# Reshaping a minibinder against a Bacillales GCN5 family acetyltransferase

The starting design is a 64-residue helical minibinder that lays its first two helices against a GCN5 family acetyltransferase from Bacillales.

Target: MNKVRLVRPSMEYREPYMSFYADWINSGEPMVPWVVGQAPDDFEAMLEFLYAEDSEEKLSNPHWVPHSTYWLLNEENLVVGAVNIRHRLNEKLLNSGGHIGYGIRPGSRRKGYASALLGEALEITKAMGLDQVLLVCDKDNLGSEKTILKHGGRFESEFTEDDGNIVKRFWIRLGG

Starting design: MKPLTPEQRARLRFLARQYAKAIRLARESRNPKKRAYGEAQLRELERAAPPSDELRAMVEEELR

In silico complex, binder last:
């Protein structure tokens, strides 16, 4: 398996990120994590968006939590995934969003990237001082569930969203 | 609650456009695949970036 790494978004990765974004658009698949939905045409503005609320004092919305975004690069310096890490949980995140939202580039799946991404994201959350993290996946998303279980996820409950969609909620203990 | 700076308001407008696009697809598209895409995008947004009153108002403006 090729080596991968999570990096902080920067101008250095503009071209590989534009390619990653184009693959999401061309696939017609829902873009995950939510920040990938920000069009990168004005790349500097998109970067400012990704960093704008990464601490408590920067928050502009009382319902939001601080969050940080990382991009997953492979050995060829292609962007193959993205992760959005929420530093704490509000009610929506506790019920159905979790601490970590991530997605793998369409066309780059089933190469171990999801598991590698989650492993690195868990190290980041541990370094942030969290002792456990919540991971959530749609009930019918068996691939995501398998990845969560592989990293020590312990099922806690299902939650039914307002539109009837059901998610499964798992906790992963860190450093234990 | 602190008033939004012009920069914060501009970024919130970008998010409002993202919301409005998802809402239009979920509620107005005649194409079932586009409706499902919009619904999934809206779920992701509401989980991670739930609207304030100000964001809701901006989304309504974008939907007009």
């Amino acid at each position: 398996m090729n080596k991968v790494r999570l990096v902080r978004p920067s101008m250095e990765y503009r071209e590989p990120y534009m390619s990653f974004y184009a693959d999401w658009i061309n696939s017609g698949e829902p873009m995950v994590p939510w920040v990938v939905g920000q069009a990168p045409d004005d790349f500097e503005a998109m970067l400012e968006f990704l960093y704008a609320e990464d601490s408590e004092e920067k928050l502009s919305n009382p319902h939001w939590v601080p969050h940080s975004t990382y991009w997953l690069l492979n050995e060829e310096n292609l962007v193959v995934g993205a992760v959005n890490i929420r530093h704490r949980l509000n009610e929506k995140l506790l019920n159905s969003g979790g601490h970590i939202g991530y997605g793998i580039r369409p066309g780059s799946r089933r190469k171990g990237y999801a598991s590698a991404l989650l492993g690195e994201a868990l190290e980041i959350t541990k370094a942030m001082g969290l002792d456990q993290v919540l991971l959530v996946c749609d009930k019918d998303n068996l691939g995501s569930e398998k990845t969560i279980l592989k990293h020590g996820g312990r099922f806690e409950s299902e939650f039914t969203e307002d539109d009837g969609n059901i998610v499964k909620r798992f906790w992963i203990r860190l450093g234990g | 609650m602190k008033p939004l700076t012009p920069e914060q308001r501009a970024r919130l407008r970008f998010l409002a456009r993202q919301y409005a696009k998802a809402i239009r697809l979920a509620r107005e598209s005649r194409n079932p695949k586009k409706r499902a895409y919009g619904e999934a995008q809206l779920r992701e947004l509401e989980r991670a970036a739930p609207p304030s009153d100000e964001l809701r108002a901006m989304v309504e403006e974008e939907l007009r």

Helix 1 runs past the target's Trp34, Phe49 and Trp64. Helix 2 stretches from the target's Gly28–Met31 loop, past Trp34, to the acidic Asp138, Glu161 and Asp163, and the following binder loop rests on target Trp64.

All structures here are computed, and each rise or fall in binding is a prediction that no measurement has confirmed. Every candidate is compared with the template, the best design up to that point.

## Arg11→His, Gln18→Leu, Glu46→Gly, Ala49→Asn

This candidate ranks far below the starting design. It cannot be placed reliably on the target, so only the old contacts are known: binder Arg11 lies against target Phe49 and Ala52, Gln18 hydrogen-bonds to target Trp34 and Gln38, and Ala49 touches both tryptophans. Glycine may also loosen helix 2, but no substitution can be singled out.

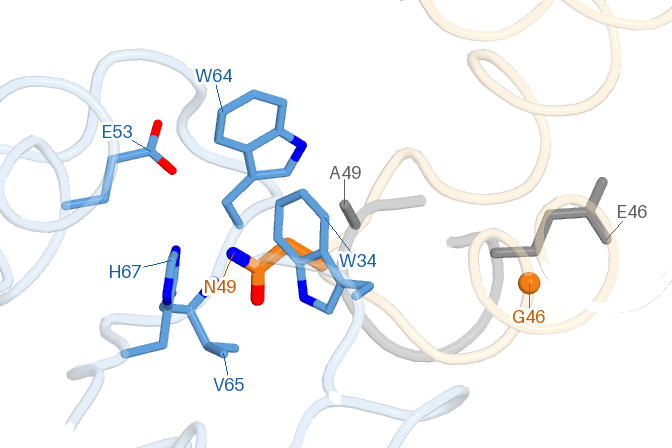
Ala49→Asn and Glu46→Gly near target Trp34 and Trp64, with old side chains gray, new ones orange and target residues blue. Each close-up shows one of several predicted models, with close polar atoms joined by dashes; the text follows the consensus of the predictions, so the two can differ.

## Tyr37→Gln, Glu44→His, Ala49→Ser, Leu55→Ile

With these substitutions, predicted affinity falls sharply. In helix 2, Gln37 gains a hydrogen bond to the target's Glu29 backbone but gives up the tyrosine's contact with Pro30, while His44 lacks the glutamate's bond to the target's Trp34 backbone. Binder Ser49 keeps only target Trp64, and Ile55 makes no lasting contact. The cost may be shared among these losses.

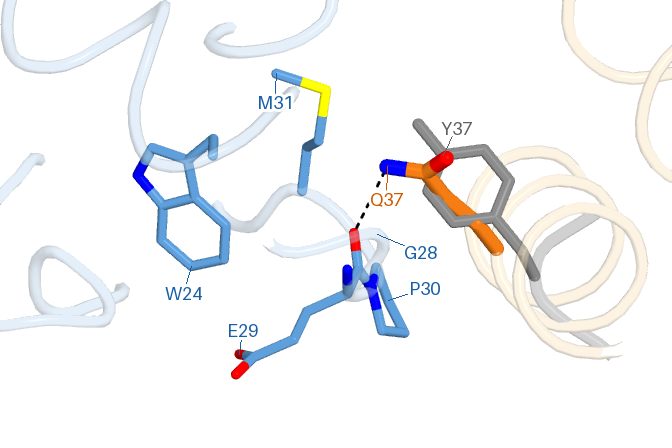
Tyr37→Gln beside target Gly28, Glu29, Pro30 and Met31.

## Arg11→His

Alone, Arg11→His underperforms in silico. The histidine meets target Phe49 and Ala52 just as the arginine does, so the local contacts do not explain the result. The visible losses are in helix 2, where Gln41 and Glu44 no longer nestle against target Met31 and Trp34, respectively.

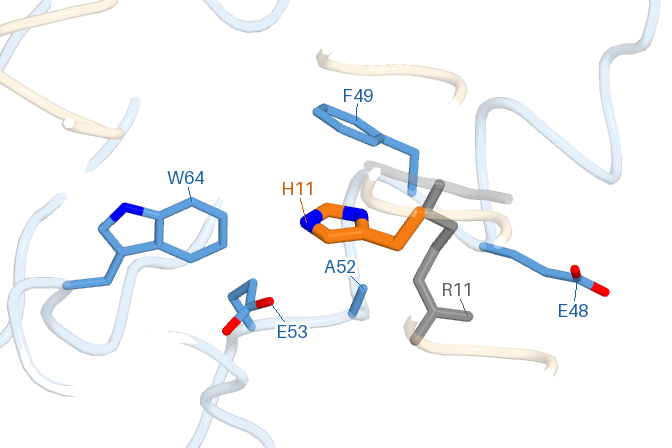
Arg11→His with target Phe49, Ala52 and Glu53.

## Leu15→Lys, Tyr37→Leu, Arg43→Trp, Arg47→Met

This combination is expected to be a much weaker binder, and its position on the target is uncertain. It puts a charge where binder Leu15 touches the target's tryptophans and removes the ring that covers target Pro30. It also eliminates the salt bridges from binder Arg43 to target Asp163 and from Arg47 to target Asp138 and Glu161. Any of these could be costly.

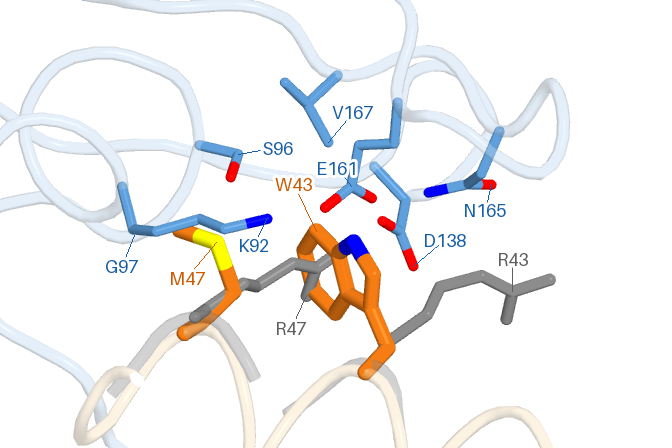
Arg47→Met and Arg43→Trp, laid onto the template's pose, near target Ser96, Asp138, Glu161 and Asn165.

## Leu15→Glu

Leu15→Glu by itself ranks far lower, leaving no dependable model of the complex. The leucine sits against target Trp34 and Trp64. A carboxylate there would probably have to shed water without finding a countercharge, which suggests that this helix 1 position needs a hydrophobic side chain.

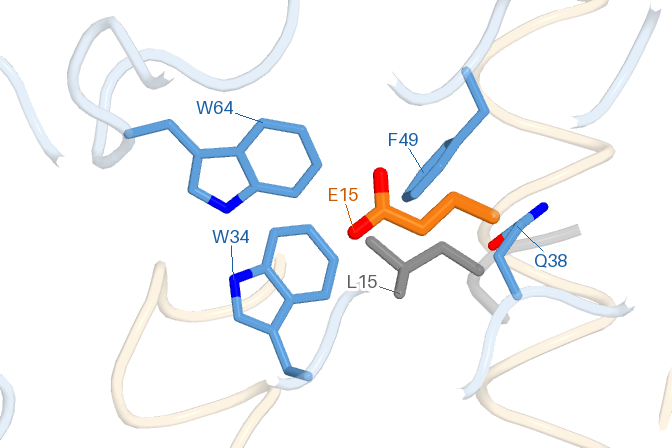
Leu15→Glu among target Trp34, Phe49 and Trp64.

## Phe14→Asp

Phe14→Asp outperforms the starting design in silico and becomes the template. The helix 1 phenylalanine only grazes target Gln38 and Ala45, and the aspartate merely brushes Gln38. Elsewhere, binder Glu44 picks up target Pro33, while binder Gln18 loses its bond to the target's Trp34 backbone. Removing an underused ring may let the helices settle differently, though the contacts offer no clear cause.

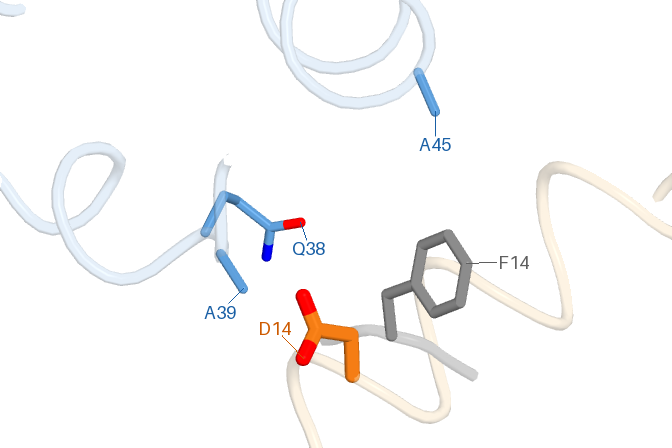
Phe14→Asp near target Gln38, Ala39 and Ala45.

## Asp14→Ala, Gln18→Leu, Glu28→Thr, Pro51→Met

The candidate is predicted to bind more weakly than the new template. Binder Ala14 and Leu18 both reach target Phe49, although Leu18 forfeits the glutamine's hydrogen bond to the target's Gly37 backbone. Thr28 and Met51 have no persistent partner. Helix 1 gains contacts, but in helix 2 Glu44 loses its bond to target Trp34 and Gln41 its packing against target Met31, which may outweigh them.

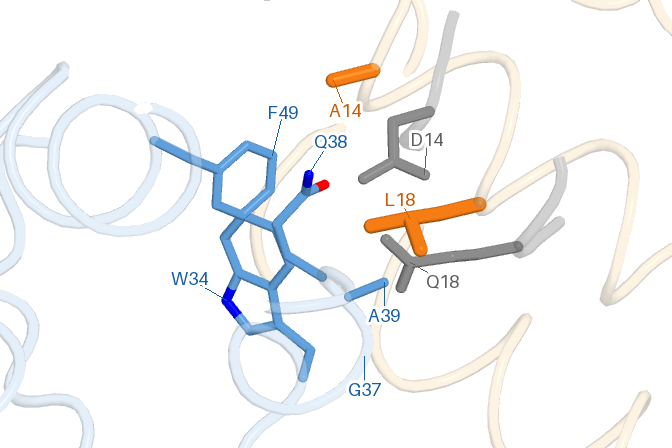
Gln18→Leu and Asp14→Ala with target Trp34, Gly37 and Phe49.

## Arg11→His, Leu15→Ile, Gln18→Leu, Glu44→Gln

Together, these substitutions rank higher, and the candidate takes over as the template, retaining Asp14. On helix 1, His11 keeps target Phe49 and adds Ala52 and a hydrogen bond to Glu53. Ile15 adds target Phe49 to the two tryptophans, and Leu18 lies across target Trp34, Gly37 and Phe49, giving that aromatic patch a more continuous hydrophobic cover.

On helix 2, Gln44 bonds to the backbone of target Met31 as well as Trp34, plausibly because an amide can donate hydrogen bonds where a carboxylate cannot. Binder Gln8 also gains backbone bonds to target Lys58 and Leu59. The credit belongs to the set: His11 alone ranks lower on the starting design, and Leu18 appears in earlier candidates that underperform.

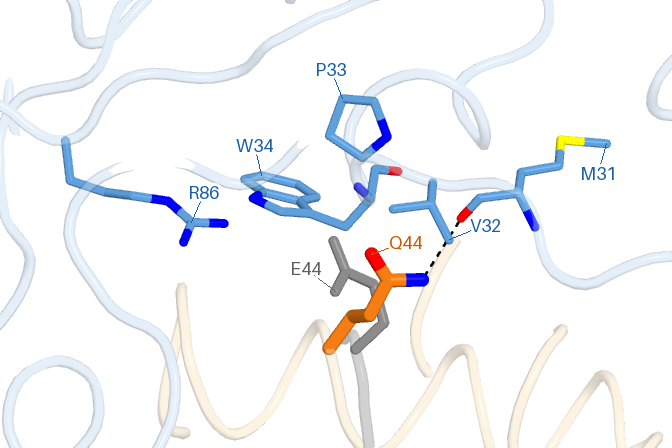
Glu44→Gln beside target Met31, Val32, Pro33 and Trp34.

## Leu18→Trp

Predicted affinity falls steeply with Leu18→Trp. The indole leaves the leucine's place against target Trp34, Gly37 and Phe49 and meets Met31 and Ala39 instead. The binder shifts, and its Gln8 loses the bonds to target Lys58 and Leu59. The ring seems too bulky for the site.

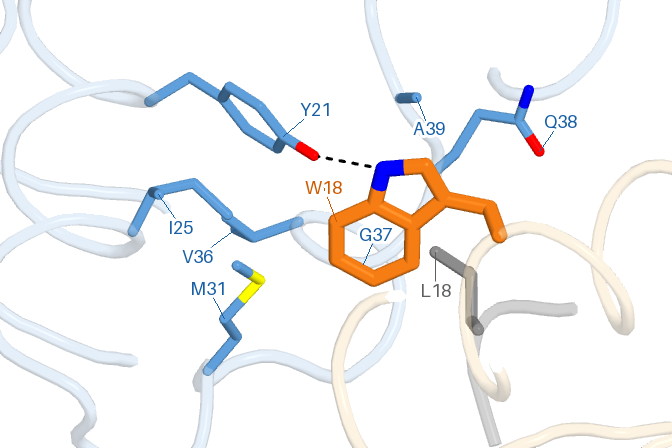
Leu18→Trp, with the old binder laid onto the new pose, near target Met31, Gly37 and Ala39.

## Leu45→Pro

Leu45→Pro underperforms badly in silico. The leucine rests on target Trp34, whereas the proline has no lasting contact and the binder moves to a different position. Proline lacks the backbone NH that a helix relies on, so distortion of helix 2 probably compounds the lost packing.

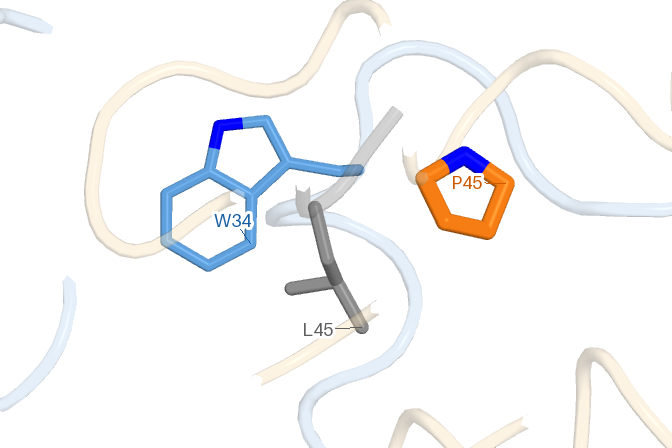
Leu45→Pro beside target Trp34.

## Gln8→Asn, His11→Asp, Asp14→Pro, Ala49→Leu

This set ranks well below the template. Binder Asn8 makes none of the glutamine's bonds to the target's Lys58–Ser60 loop. Binder Asp11 abandons target Phe49, Ala52 and Glu53, perhaps repelled by the glutamate. Pro14 still touches target Phe49 but may strain helix 1, and binder Leu49 adds target Trp34 without rescuing the candidate.

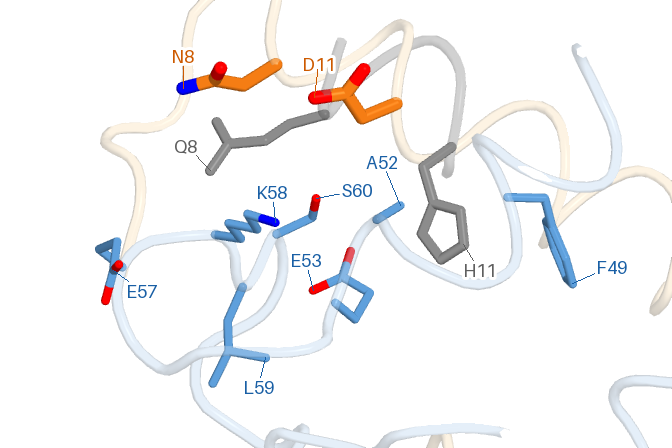
His11→Asp and Gln8→Asn with target Phe49, Glu53, Lys58 and Ser60.

## Gln8→Gly, Asp14→Ile, Gln44→Met, Pro50→Val

Here the result is expected to be a weaker binder. Gly8 has no side chain to bond with the target's Lys58 and Leu59, and Met44 trades the backbone bonds to target Met31 and Trp34 for contact with Val32. Binder Ile14 keeps target Phe49, while Val50 retains a backbone bond to target Trp64 but packs against His63 instead. The lost polar anchors are a plausible cause.

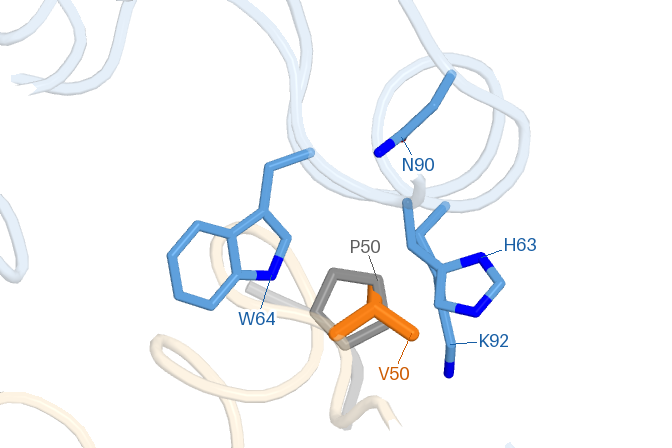
Pro50→Val among target His63, Trp64 and Lys92.

## Leu18→Thr

Leu18→Thr is predicted to bind much more weakly. The short, polar threonine loses target Trp34, Gly37 and Phe49 and only skims Gln38. Taken with the tryptophan result, this suggests that the template needs a medium-sized hydrophobic side chain here, long enough to reach the aromatic patch without crowding it.

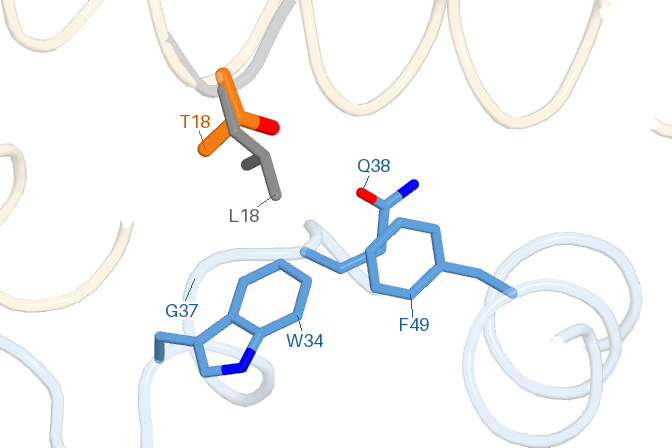
Leu18→Thr with target Trp34, Gly37, Gln38 and Phe49.

## His11→Ile, Glu46→Gln, Arg47→Trp, Ala49→Leu

These substitutions rank far lower and yield no trustworthy docking. In the template, binder Arg47 bonds to the target's Ser96 backbone and pairs with Asp138 and Glu161, and tryptophan cannot replace that charge. Ile11 likewise cannot reproduce the histidine's bond to target Glu53. The changes at the peripheral Glu46 and the loop's Ala49 may also contribute.

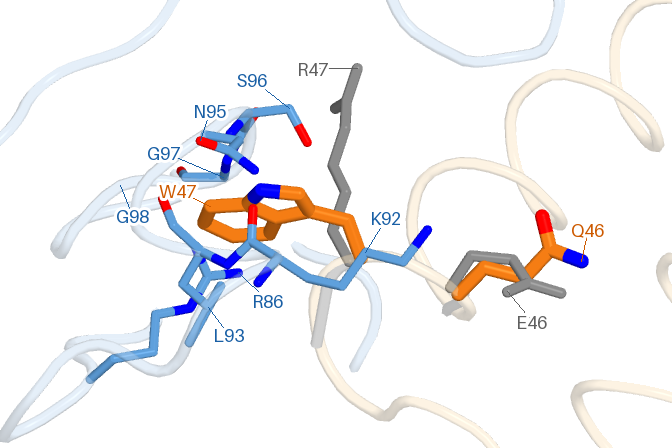
Arg47→Trp and Glu46→Gln, laid onto the template's pose, near target Lys92, Ser96 and Gly97.

## Leu12→Phe

Leu12→Phe ranks about level with the template, which keeps its leucine. The phenylalanine preserves contact with target Trp64 and adds Ser60, and binder Asp14 gains a hydrogen bond to target Gln38. However, binder Leu4 and Gln8 lose contacts with the target's Lys58–Ser60 loop, so gains and losses appear to cancel.

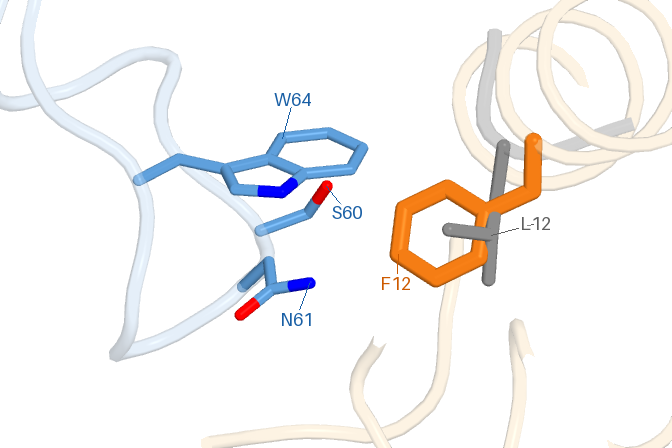
Leu12→Phe beside target Ser60, Asn61 and Trp64.

## Asp14→Glu, Arg43→Lys, Glu46→Leu, Arg47→Ser

Predicted affinity falls a long way, and the binding mode is unresolved. Binder Glu14 and Lys43 conserve charge, and Leu46 replaces a residue that scarcely reaches target Lys92. Ser47 has neither the length nor the charge to pair with target Asp138 and Glu161, making it a likely culprit, though it is not tested alone.

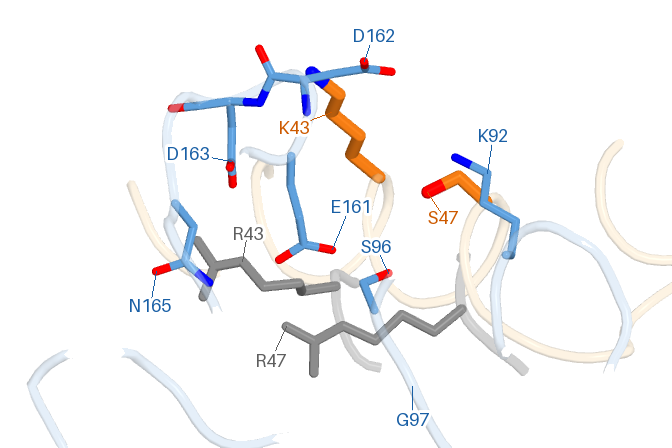
Arg47→Ser and Arg43→Lys, laid onto the template's pose, near target Ser96, Glu161 and Asp163.

## Asp14→Tyr, Ala40→Met, Arg43→Tyr, Leu45→Ile

This candidate underperforms by a wide margin in silico, again without a credible placement. Tyr43 removes the binder's salt bridges to target Glu161 and Asp163, and Met40 adds bulk where alanine fits against target Pro30. Tyr14 and Ile45 alter side chains that touch target Phe49 and Trp34, respectively. Their separate effects are unknown.

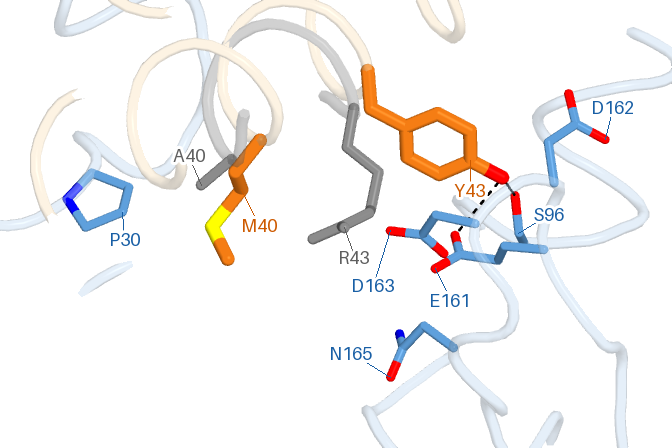
Arg43→Tyr and Ala40→Met with target Pro30, Glu161 and Asp163.

## His11→Thr, Leu18→Gln, Ala49→Pro, Pro50→Gly

A much weaker binder is expected from this combination. The binder shifts, and its Pro49 meets target Trp34, Trp64 and His67 and forms backbone bonds to Val65 and Asn90, while Gly50 exchanges a bond to target Trp64 for one to Lys92. On helix 1, Thr11 and Gln18 both lose target Phe49 and hardly engage anything else. The loop's new contacts apparently cannot compensate.

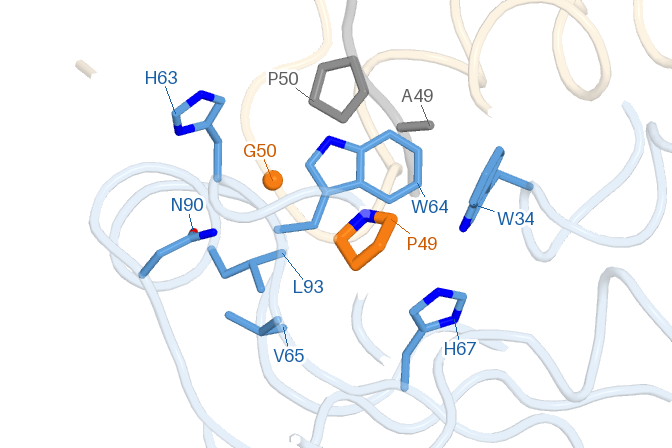
Ala49→Pro and Pro50→Gly, with the old binder laid onto the new pose, near target Trp34, Trp64, Val65 and Asn90.

## The resulting design

The best design carries Phe14→Asp together with Arg11→His, Leu15→Ile, Gln18→Leu and Glu44→Gln. It ranks far above the starting design, and its interface is predicted with confidence.

Final sequence: MKPLTPEQRAHLRDIARLYAKAIRLARESRNPKKRAYGEAQLRQLERAAPPSDELRAMVEEELR

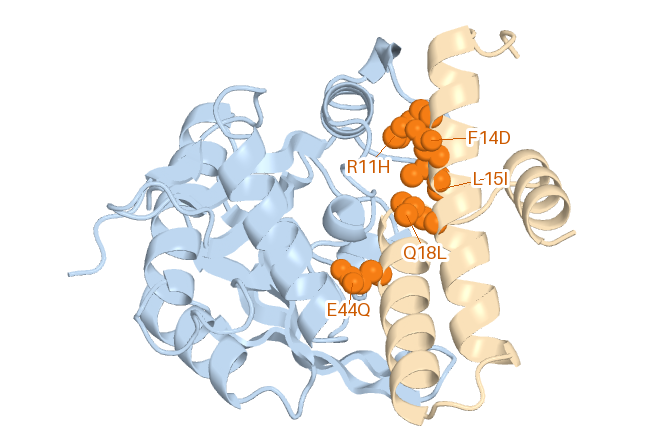
The whole final complex, with the target pale blue, the binder pale orange and side chains that differ from the start as orange spheres.

## What this target wants

The predictions favor hydrophobic cover over the target's Trp34, Phe49 and Trp64, supplied by binder Ile15, Leu18 and Leu45 and bordered by Leu12, Ala49 and Pro50. Single substitutions argue against a negative charge at binder position 15, a very large or a short polar side chain at 18, and proline at 45. Position 12 accepts leucine or phenylalanine, and 14 does better with aspartate than with phenylalanine.

Around that core, the models favor hydrogen-bonding side chains: binder Gln8 for the target's Lys58–Ser60 backbone, His11 for target Glu53, and Gln44 for the target's Met31 and Trp34 backbone. Binder Tyr37, Ala40 and Gln41 cover the loop around target Pro30, while Arg43 and Arg47 complement target Asp138, Glu161 and Asp163. Support for these positions comes mostly from contacts and combined substitutions, so it is less direct. Still, every candidate that replaces either arginine ranks far lower, and the predictions favor keeping both.